Nanobody variants against a bacterial DUF4387 domain-containing protein

Target sequence: MKKVYLKDIAKVLRSKNSGPFEMTLDIIFKNKEDYEKIKGLGIINEDLISRIYNIDREKIITFVYFDAANAIKITIPRLRPQGTVGETDMHAAQQHIPLMFVEVPWE

Starting nanobody, numbered sequentially along the chain: EVQLVESGGGLVQPGRSLTLSCAASGSTLSGYLMGWYRQAPGKQRELVAAILNDSTVYADSVKGRFTISRDNAKNSIYLQMNSLRPEDTALYYCARAQDPLSPNAYWGQGTQVTVSS

The predicted pose of the binder on its target:
């Protein structure tokens, strides 16, 4: 089975701070065919987000497959509020980078 | 303990090139997400480029001008910076993810790049 990185199939993959305590991740696909294939694989799910971002699954605020937009939208809490002393957030506004390198089977 | 040492910064004129190097010790870079970040005075730290294995990602502002690469034998990554502009002036940091896909990183101390006439 050939594997590719999520960044190579997504049209848009980005993160945005939605306040001092929350961030959002957006994955938008190029077309409905790609979106439905990803949805059917089930690889992008709450357990994946929990593992990558080291947060409890019940603390994920939003995880939605939006069929009308060919998109996955995810809201999670930030582990450290923006601007606190000792913030080690490698990515700041680019917290989506680890998600970009998730491998998915793709033909 | 993972240590990252950046080098190659300096003062250059606009349009010139620089190559930044980041050597790691204490752990391998292979299999870990690595990146170059920069922070200009009064701005937040931003991603410049990231690499995992042979796959790369670039900030829009540097696409086509900067190239990230890695040399596993030397346990190092590089940033080739061509066509430098004054807005590229920043302290450039090397980072290695603490776990293969973690958003948290080990950071170097940074190397200054100043692009000025």

All structures and binding effects described here come from computation rather than experiment.

1. What does Leu33Tyr/Leu101Phe/Pro103Val do to the starting binder? Predicted affinity falls. Originally, Leu33 rests against target Ile97 and Phe101, Leu101 meets target Pro98 and Phe101, and Pro103 shares a backbone hydrogen bond with target Met90. The variant cannot be placed reliably, so the contacts do not reveal which substitution is responsible.

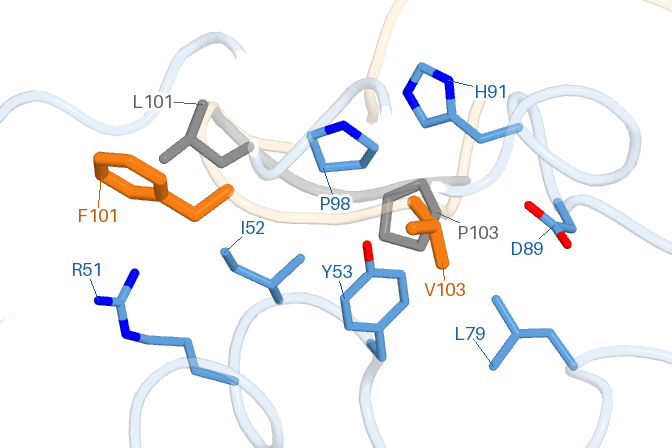
Pro103Val and Leu101Phe near target Ile52, Tyr53 and Pro98, with old side chains gray, new ones orange and target residues blue. The close-ups each come from a single predicted structure, whose polar contacts are dashed; some don't hold up in repeat predictions, and the text doesn't count them.

2. How does Leu52Glu in CDR2 fare? It is computed to be unfavorable. The leucine lies against target Phe101, whereas the variant has no dependable binding arrangement. A charged carboxylate is probably a poor partner for that aromatic ring.

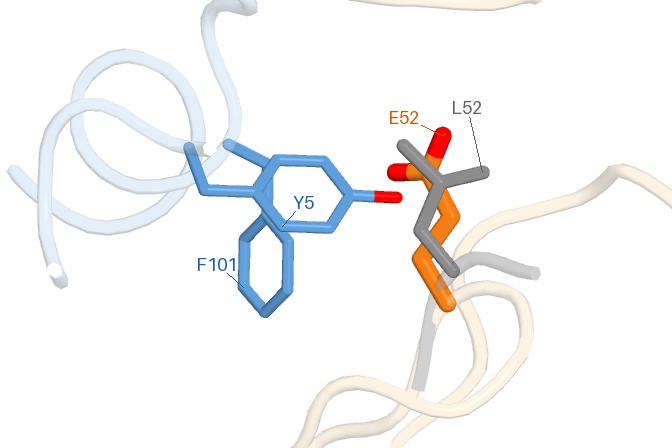
Leu52Glu beside target Tyr5 and Phe101.

3. What follows from Ala50Ile/Leu52Asp/Leu101Thr? The variant is inferior by the score, and the starting binder remains the parent sequence. Ala50 only grazes target Ile97, but both leucines contact target Phe101. Making them polar may weaken a hydrophobic patch, although the variant's placement is uncertain and no substitution is isolated.

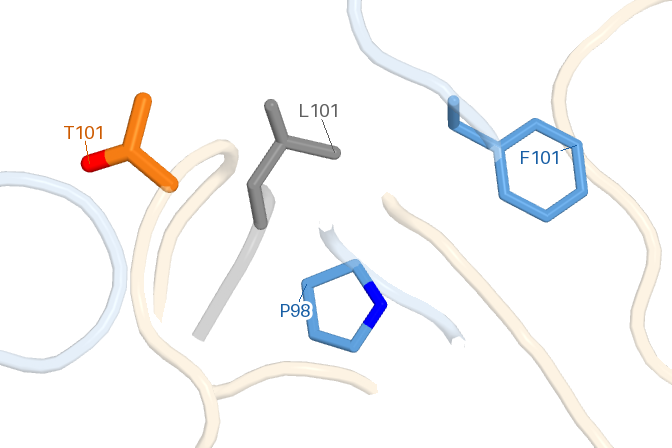
Leu101Thr, overlaid on the earlier pose, near target Pro98 and Phe101.

4. How does Ala97Ser/Pro103Val/Ala105Leu in CDR3 compare? Predicted affinity rises sharply, and this becomes the parent sequence. The binder shifts: position 103 trades its backbone hydrogen bond with target Met90 for one with target Ile52, and the valine nestles among target Tyr53, Leu79 and Pro98. Binder positions 97 and 105 leave target Met90 without finding steady partners. The valine's hydrophobic fit is a plausible cause, though the substitutions act together.

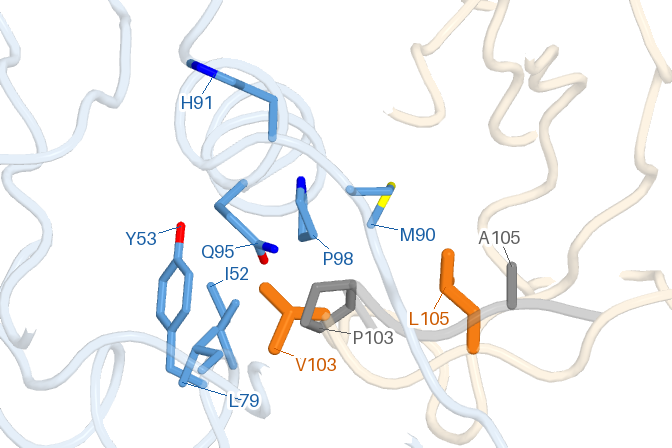
Pro103Val and Ala105Leu with target Ile52, Tyr53, Leu79, Met90 and Pro98.

5. What happens with the reversion Val103Pro? It is inferior by the score. Proline still touches target Tyr53, Leu79 and Pro98, but the backbone hydrogen bond to target Ile52 disappears, as does the bond from binder Asn53 to target Tyr5. Proline has no backbone NH to donate, which may explain valine's advantage.

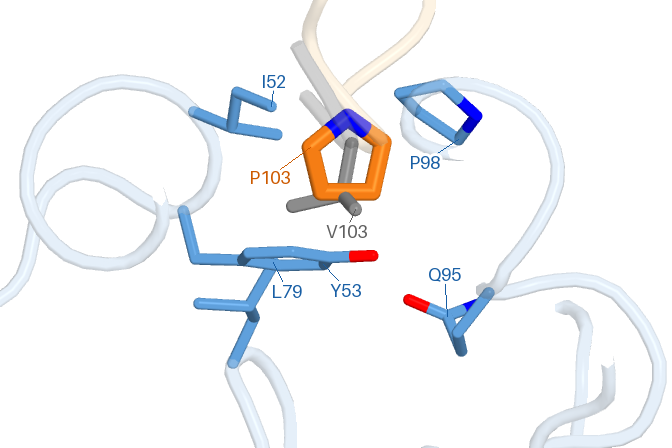
Val103Pro among target Ile52, Tyr53, Leu79 and Pro98.

6. What is the effect of Ser102Phe? Predicted affinity falls. The serine only brushes target Ile52 and Pro98. Phenylalanine reaches target Asn54, but neighboring binder Val103 loses contact with target Pro98, suggesting that the bulky ring disturbs how the loop sits.

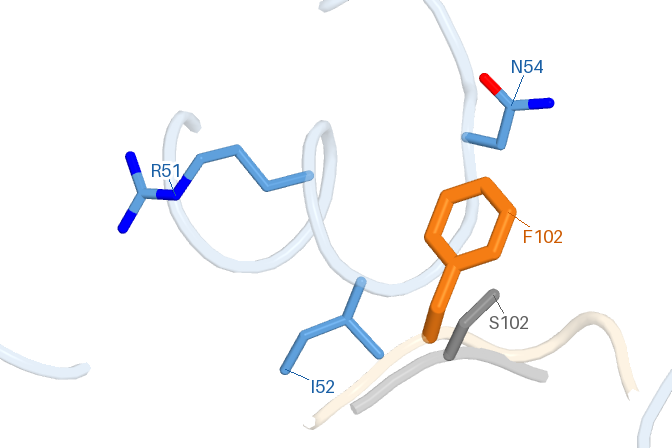
Ser102Phe near target Arg51, Ile52 and Asn54.

7. How does the binder respond to Ser55Met? The substitution is computed to be strongly unfavorable. Both side chains lie against target Tyr5 and Phe101, but methionine merely touches target Lys7, where serine forms a hydrogen bond. Binder Asn53 also loses its bond to target Tyr5. This CDR2 turn may have little room for a long side chain.

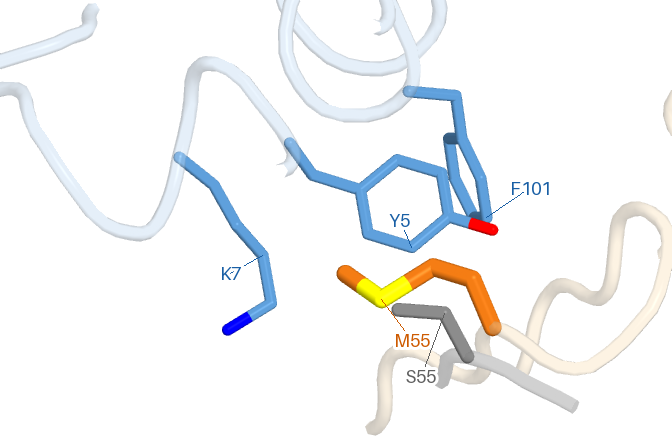
Ser55Met beside target Tyr5, Lys7 and Phe101.

8. What does Leu105Met do? Predicted affinity is essentially unchanged, and leucine stays. Neither side chain holds a steady contact with the target, which probably explains the tolerance. Elsewhere, binder Gln44 gains target Asp89 while binder Leu33 loses target Ile97.

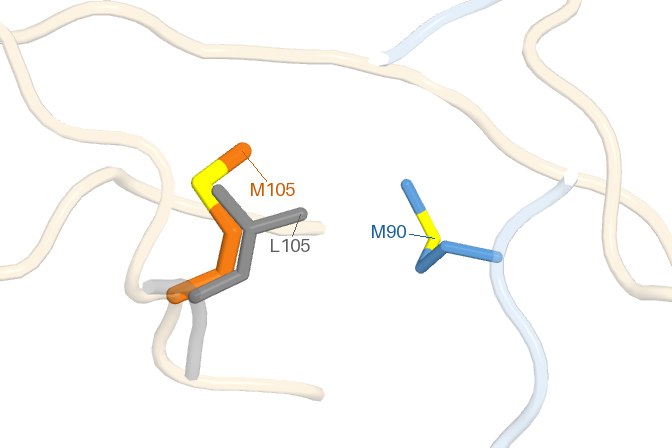
Leu105Met with target Met90.

9. How does Ser55Ile/Leu101Ser fare? It is far inferior by the score. The variant gives up the hydroxyl that bonds to target Lys7 and the leucine that covers target Pro98, Phe101 and Val102. No trustworthy pose emerges, so crowding in CDR2 and lost hydrophobic contact in CDR3 are only possible explanations.

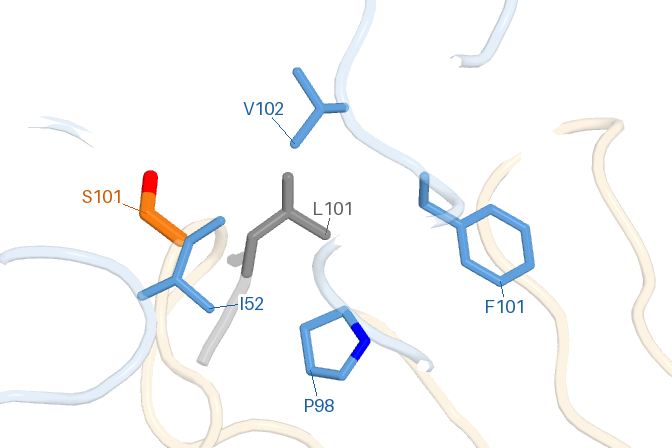
Leu101Ser, overlaid on the earlier pose, near target Pro98, Phe101 and Val102.

10. What comes of Leu52Tyr? It is computed to be favorable and joins the parent sequence. Tyrosine keeps the leucine's contact with target Phe101 and also reaches target Tyr5. Spanning both aromatic residues apparently outweighs the lost contact between binder Leu33 and target Ile97.

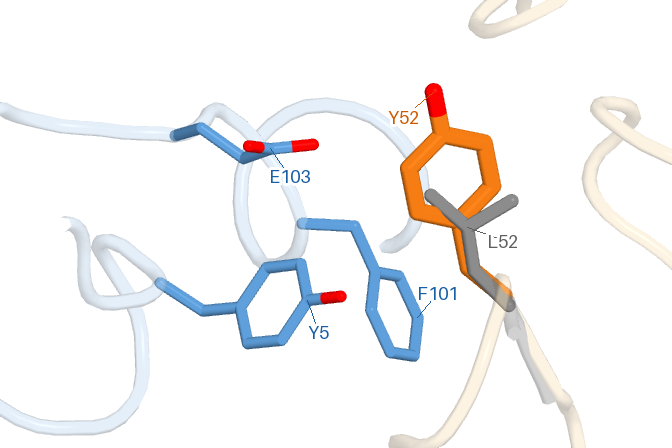
Leu52Tyr with target Tyr5, Phe101 and Glu103.

11. Where does Tyr52Asn/Val57Met leave the binder? Predicted affinity falls steeply. Asn52 still touches target Phe101, but a backbone hydrogen bond replaces the packing against target Tyr5. Met57 meets target Met100 and Phe101, as valine does, while framework contacts with target Met90 and Gln94 are lost. Removing the aromatic ring is a likely cost, though the methionine may contribute.

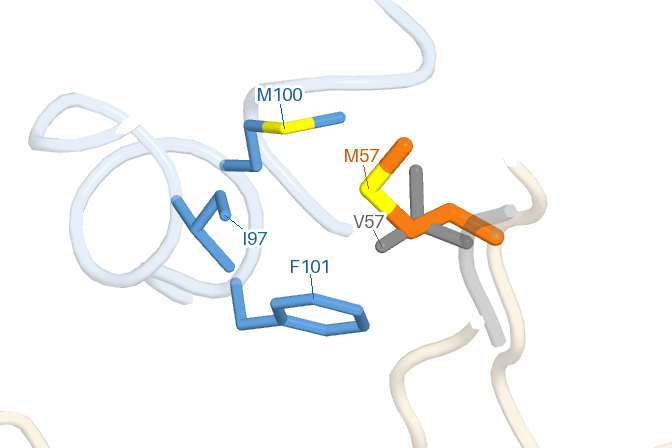
Val57Met beside target Ile97, Met100 and Phe101.

12. What is the effect of Asp54Tyr? The variant is about level by the score and is not carried forward. Aspartate hydrogen-bonds to target Tyr5, whereas tyrosine finds no lasting partner. That bond seems to add little, perhaps because water can satisfy the same groups.

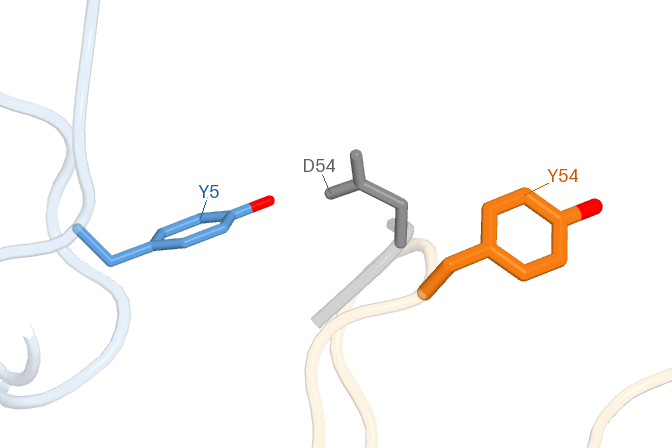
Asp54Tyr near target Tyr5.

13. How does Leu105Tyr compare? It is computed to be roughly neutral, so the parent sequence stands. Leucine only skims target Gln82, while tyrosine settles against target Met90. The added contact brings no clear benefit, again suggesting that this binder position is peripheral.

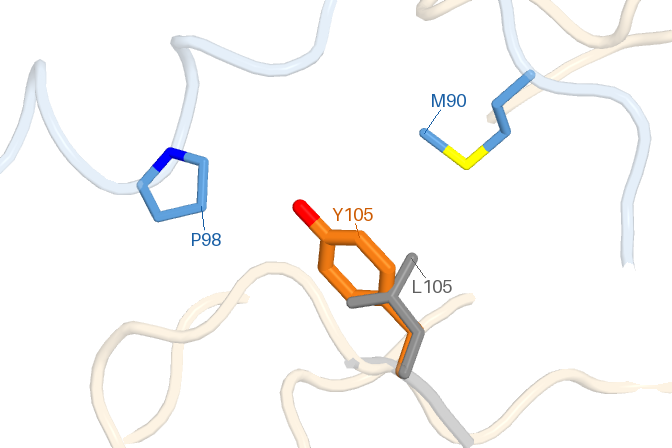
Leu105Tyr with target Met90 and Pro98.

14. What happens with Ser55Gly/Asn104Phe? The variant is superior by the score and becomes the parent sequence. Gly55 gives up serine's bond to target Lys7 but makes a backbone hydrogen bond to target Tyr5, and the backbones of binder Tyr52 and Thr56 now bond to target Tyr5 and Lys7, respectively. Phe104 replaces a scarcely engaged asparagine and leans on target Ile97, while binder Gln98 gains a bond to target Asn54. A closer CDR2 approach, the new hydrophobic contact or both could be responsible.

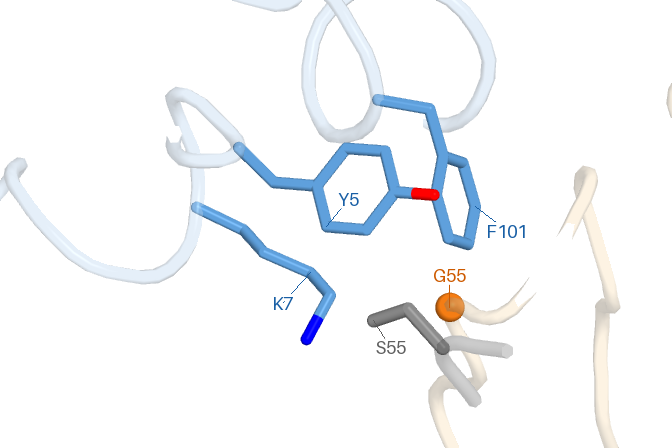
Ser55Gly beside target Tyr5, Lys7 and Phe101.

15. What does Ser102Trp do? Predicted affinity falls. Tryptophan keeps serine's contact with target Ile52, adds target Asn54 and hydrogen-bonds to the backbone of target Arg51. However, the binder shifts, separating its Gln98 from target Asn54 and its Phe104 from target Ile97. The local gains appear to come at the expense of the surrounding loop.

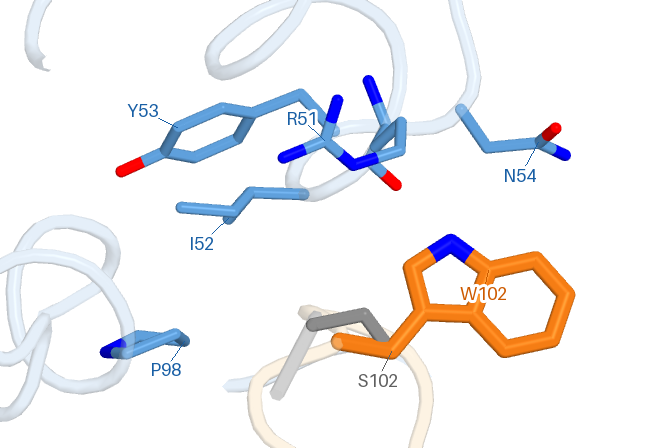
Ser102Trp near target Arg51, Ile52 and Asn54.

16. How does Tyr52Phe/Ser102Arg fare? It is computed to be highly unfavorable. Phe52 retains the backbone bond to target Tyr5 but no longer packs against that residue. Arg102 adds hydrogen bonds to target Arg51 and Asn54, while binder Gln98 loses its own bond to the latter. Either the missing hydroxyl or the bulk at position 102 could be the cost.

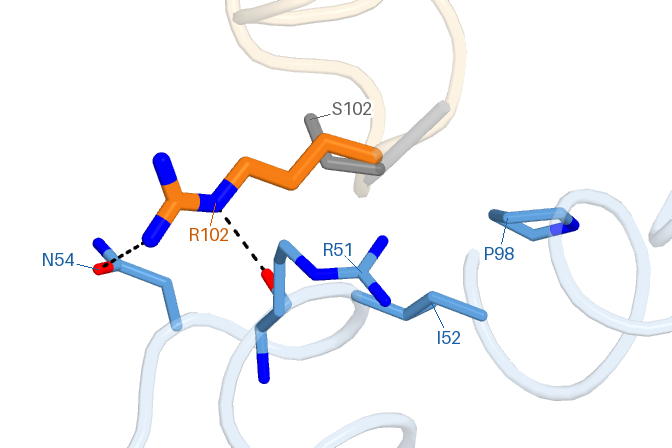
Ser102Arg with target Arg51, Ile52 and Asn54.

17. What follows from Asp54Tyr/Val103Trp? The variant is inferior by the score. Tyr54 loses the hydrogen bond to target Tyr5. Trp103 keeps the backbone bond to target Ile52 but leaves target Tyr53 and spreads toward target Met90, Gln94, Gln95 and Pro98, while binder Phe104 loses target Ile97. Since Asp54Tyr alone is neutral in an earlier parent sequence, an oversized tryptophan is the likelier cause.

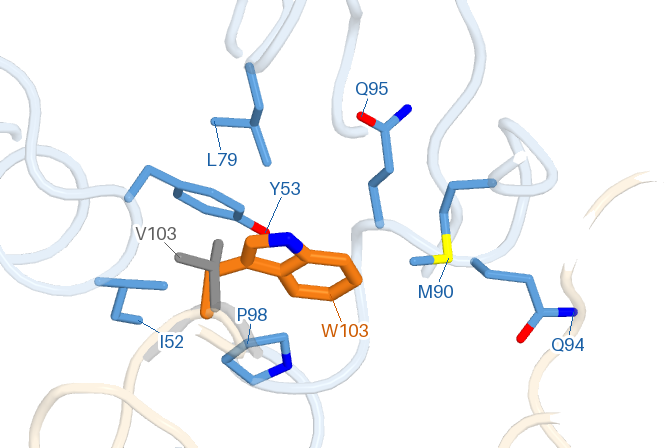
Val103Trp among target Ile52, Tyr53, Leu79, Met90 and Gln94.

18. How does the binder respond to Leu33Arg/Ser102Phe? Predicted affinity falls sharply. In the parent sequence, Leu33 lies against target Pro98 and Phe101, and Ser102 against target Ile52. The variant has no reliable pose, but a charge in that hydrophobic patch plausibly compounds the penalty seen for Ser102Phe alone.

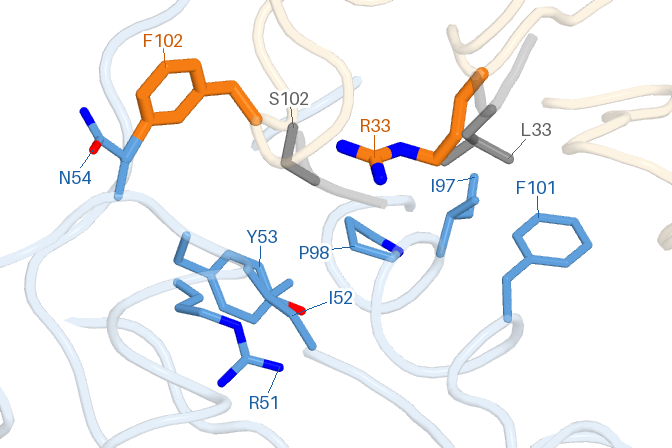
Ser102Phe and Leu33Arg with target Ile52, Asn54, Pro98 and Phe101.

The best design overall is variant 14, which carries Leu52Tyr/Ser55Gly/Ala97Ser/Pro103Val/Asn104Phe/Ala105Leu. It is far superior to the start by the score, and its interface is predicted with confidence.

Its sequence: EVQLVESGGGLVQPGRSLTLSCAASGSTLSGYLMGWYRQAPGKQRELVAAIYNDGTVYADSVKGRFTISRDNAKNSIYLQMNSLRPEDTALYYCARSQDPLSVFLYWGQGTQVTVSS

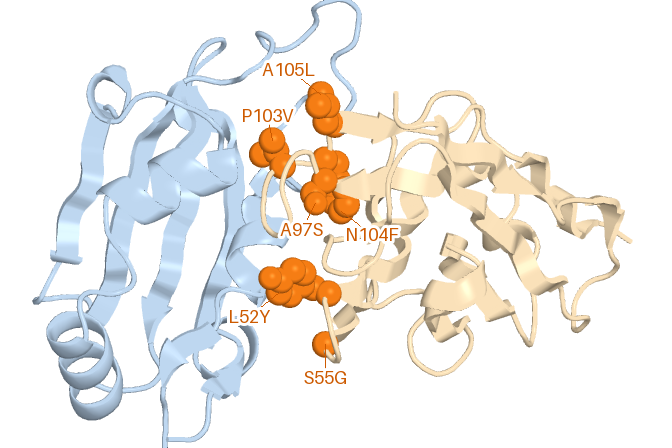
The final complex, with the target pale blue, the binder pale orange and side chains that differ from the start as orange spheres.

The predictions favor a binder that covers the hydrophobic face formed by target Ile97, Pro98, Met100 and Phe101 with nonpolar side chains, here binder Leu33, Leu47, Val57, Leu101 and Phe104. In CDR2, they favor tyrosine at 52 to span target Tyr5 and Phe101, and a small residue at 55, where the nearby backbone bonds to target Tyr5 and Lys7. In CDR3, they favor a small serine at 102 and a compact valine at 103, which fits against target Tyr53 and Leu79 while its backbone bonds to target Ile52.

Binder positions 54 and 105 tolerate the single substitutions tried. The predictions argue against proline and probably tryptophan at 103, and against bulk at 55 or 102, even when it adds contacts. They also disfavor charged or small polar residues at 33, 52 and 101, although the evidence for 33 and 101 comes only from combined substitutions.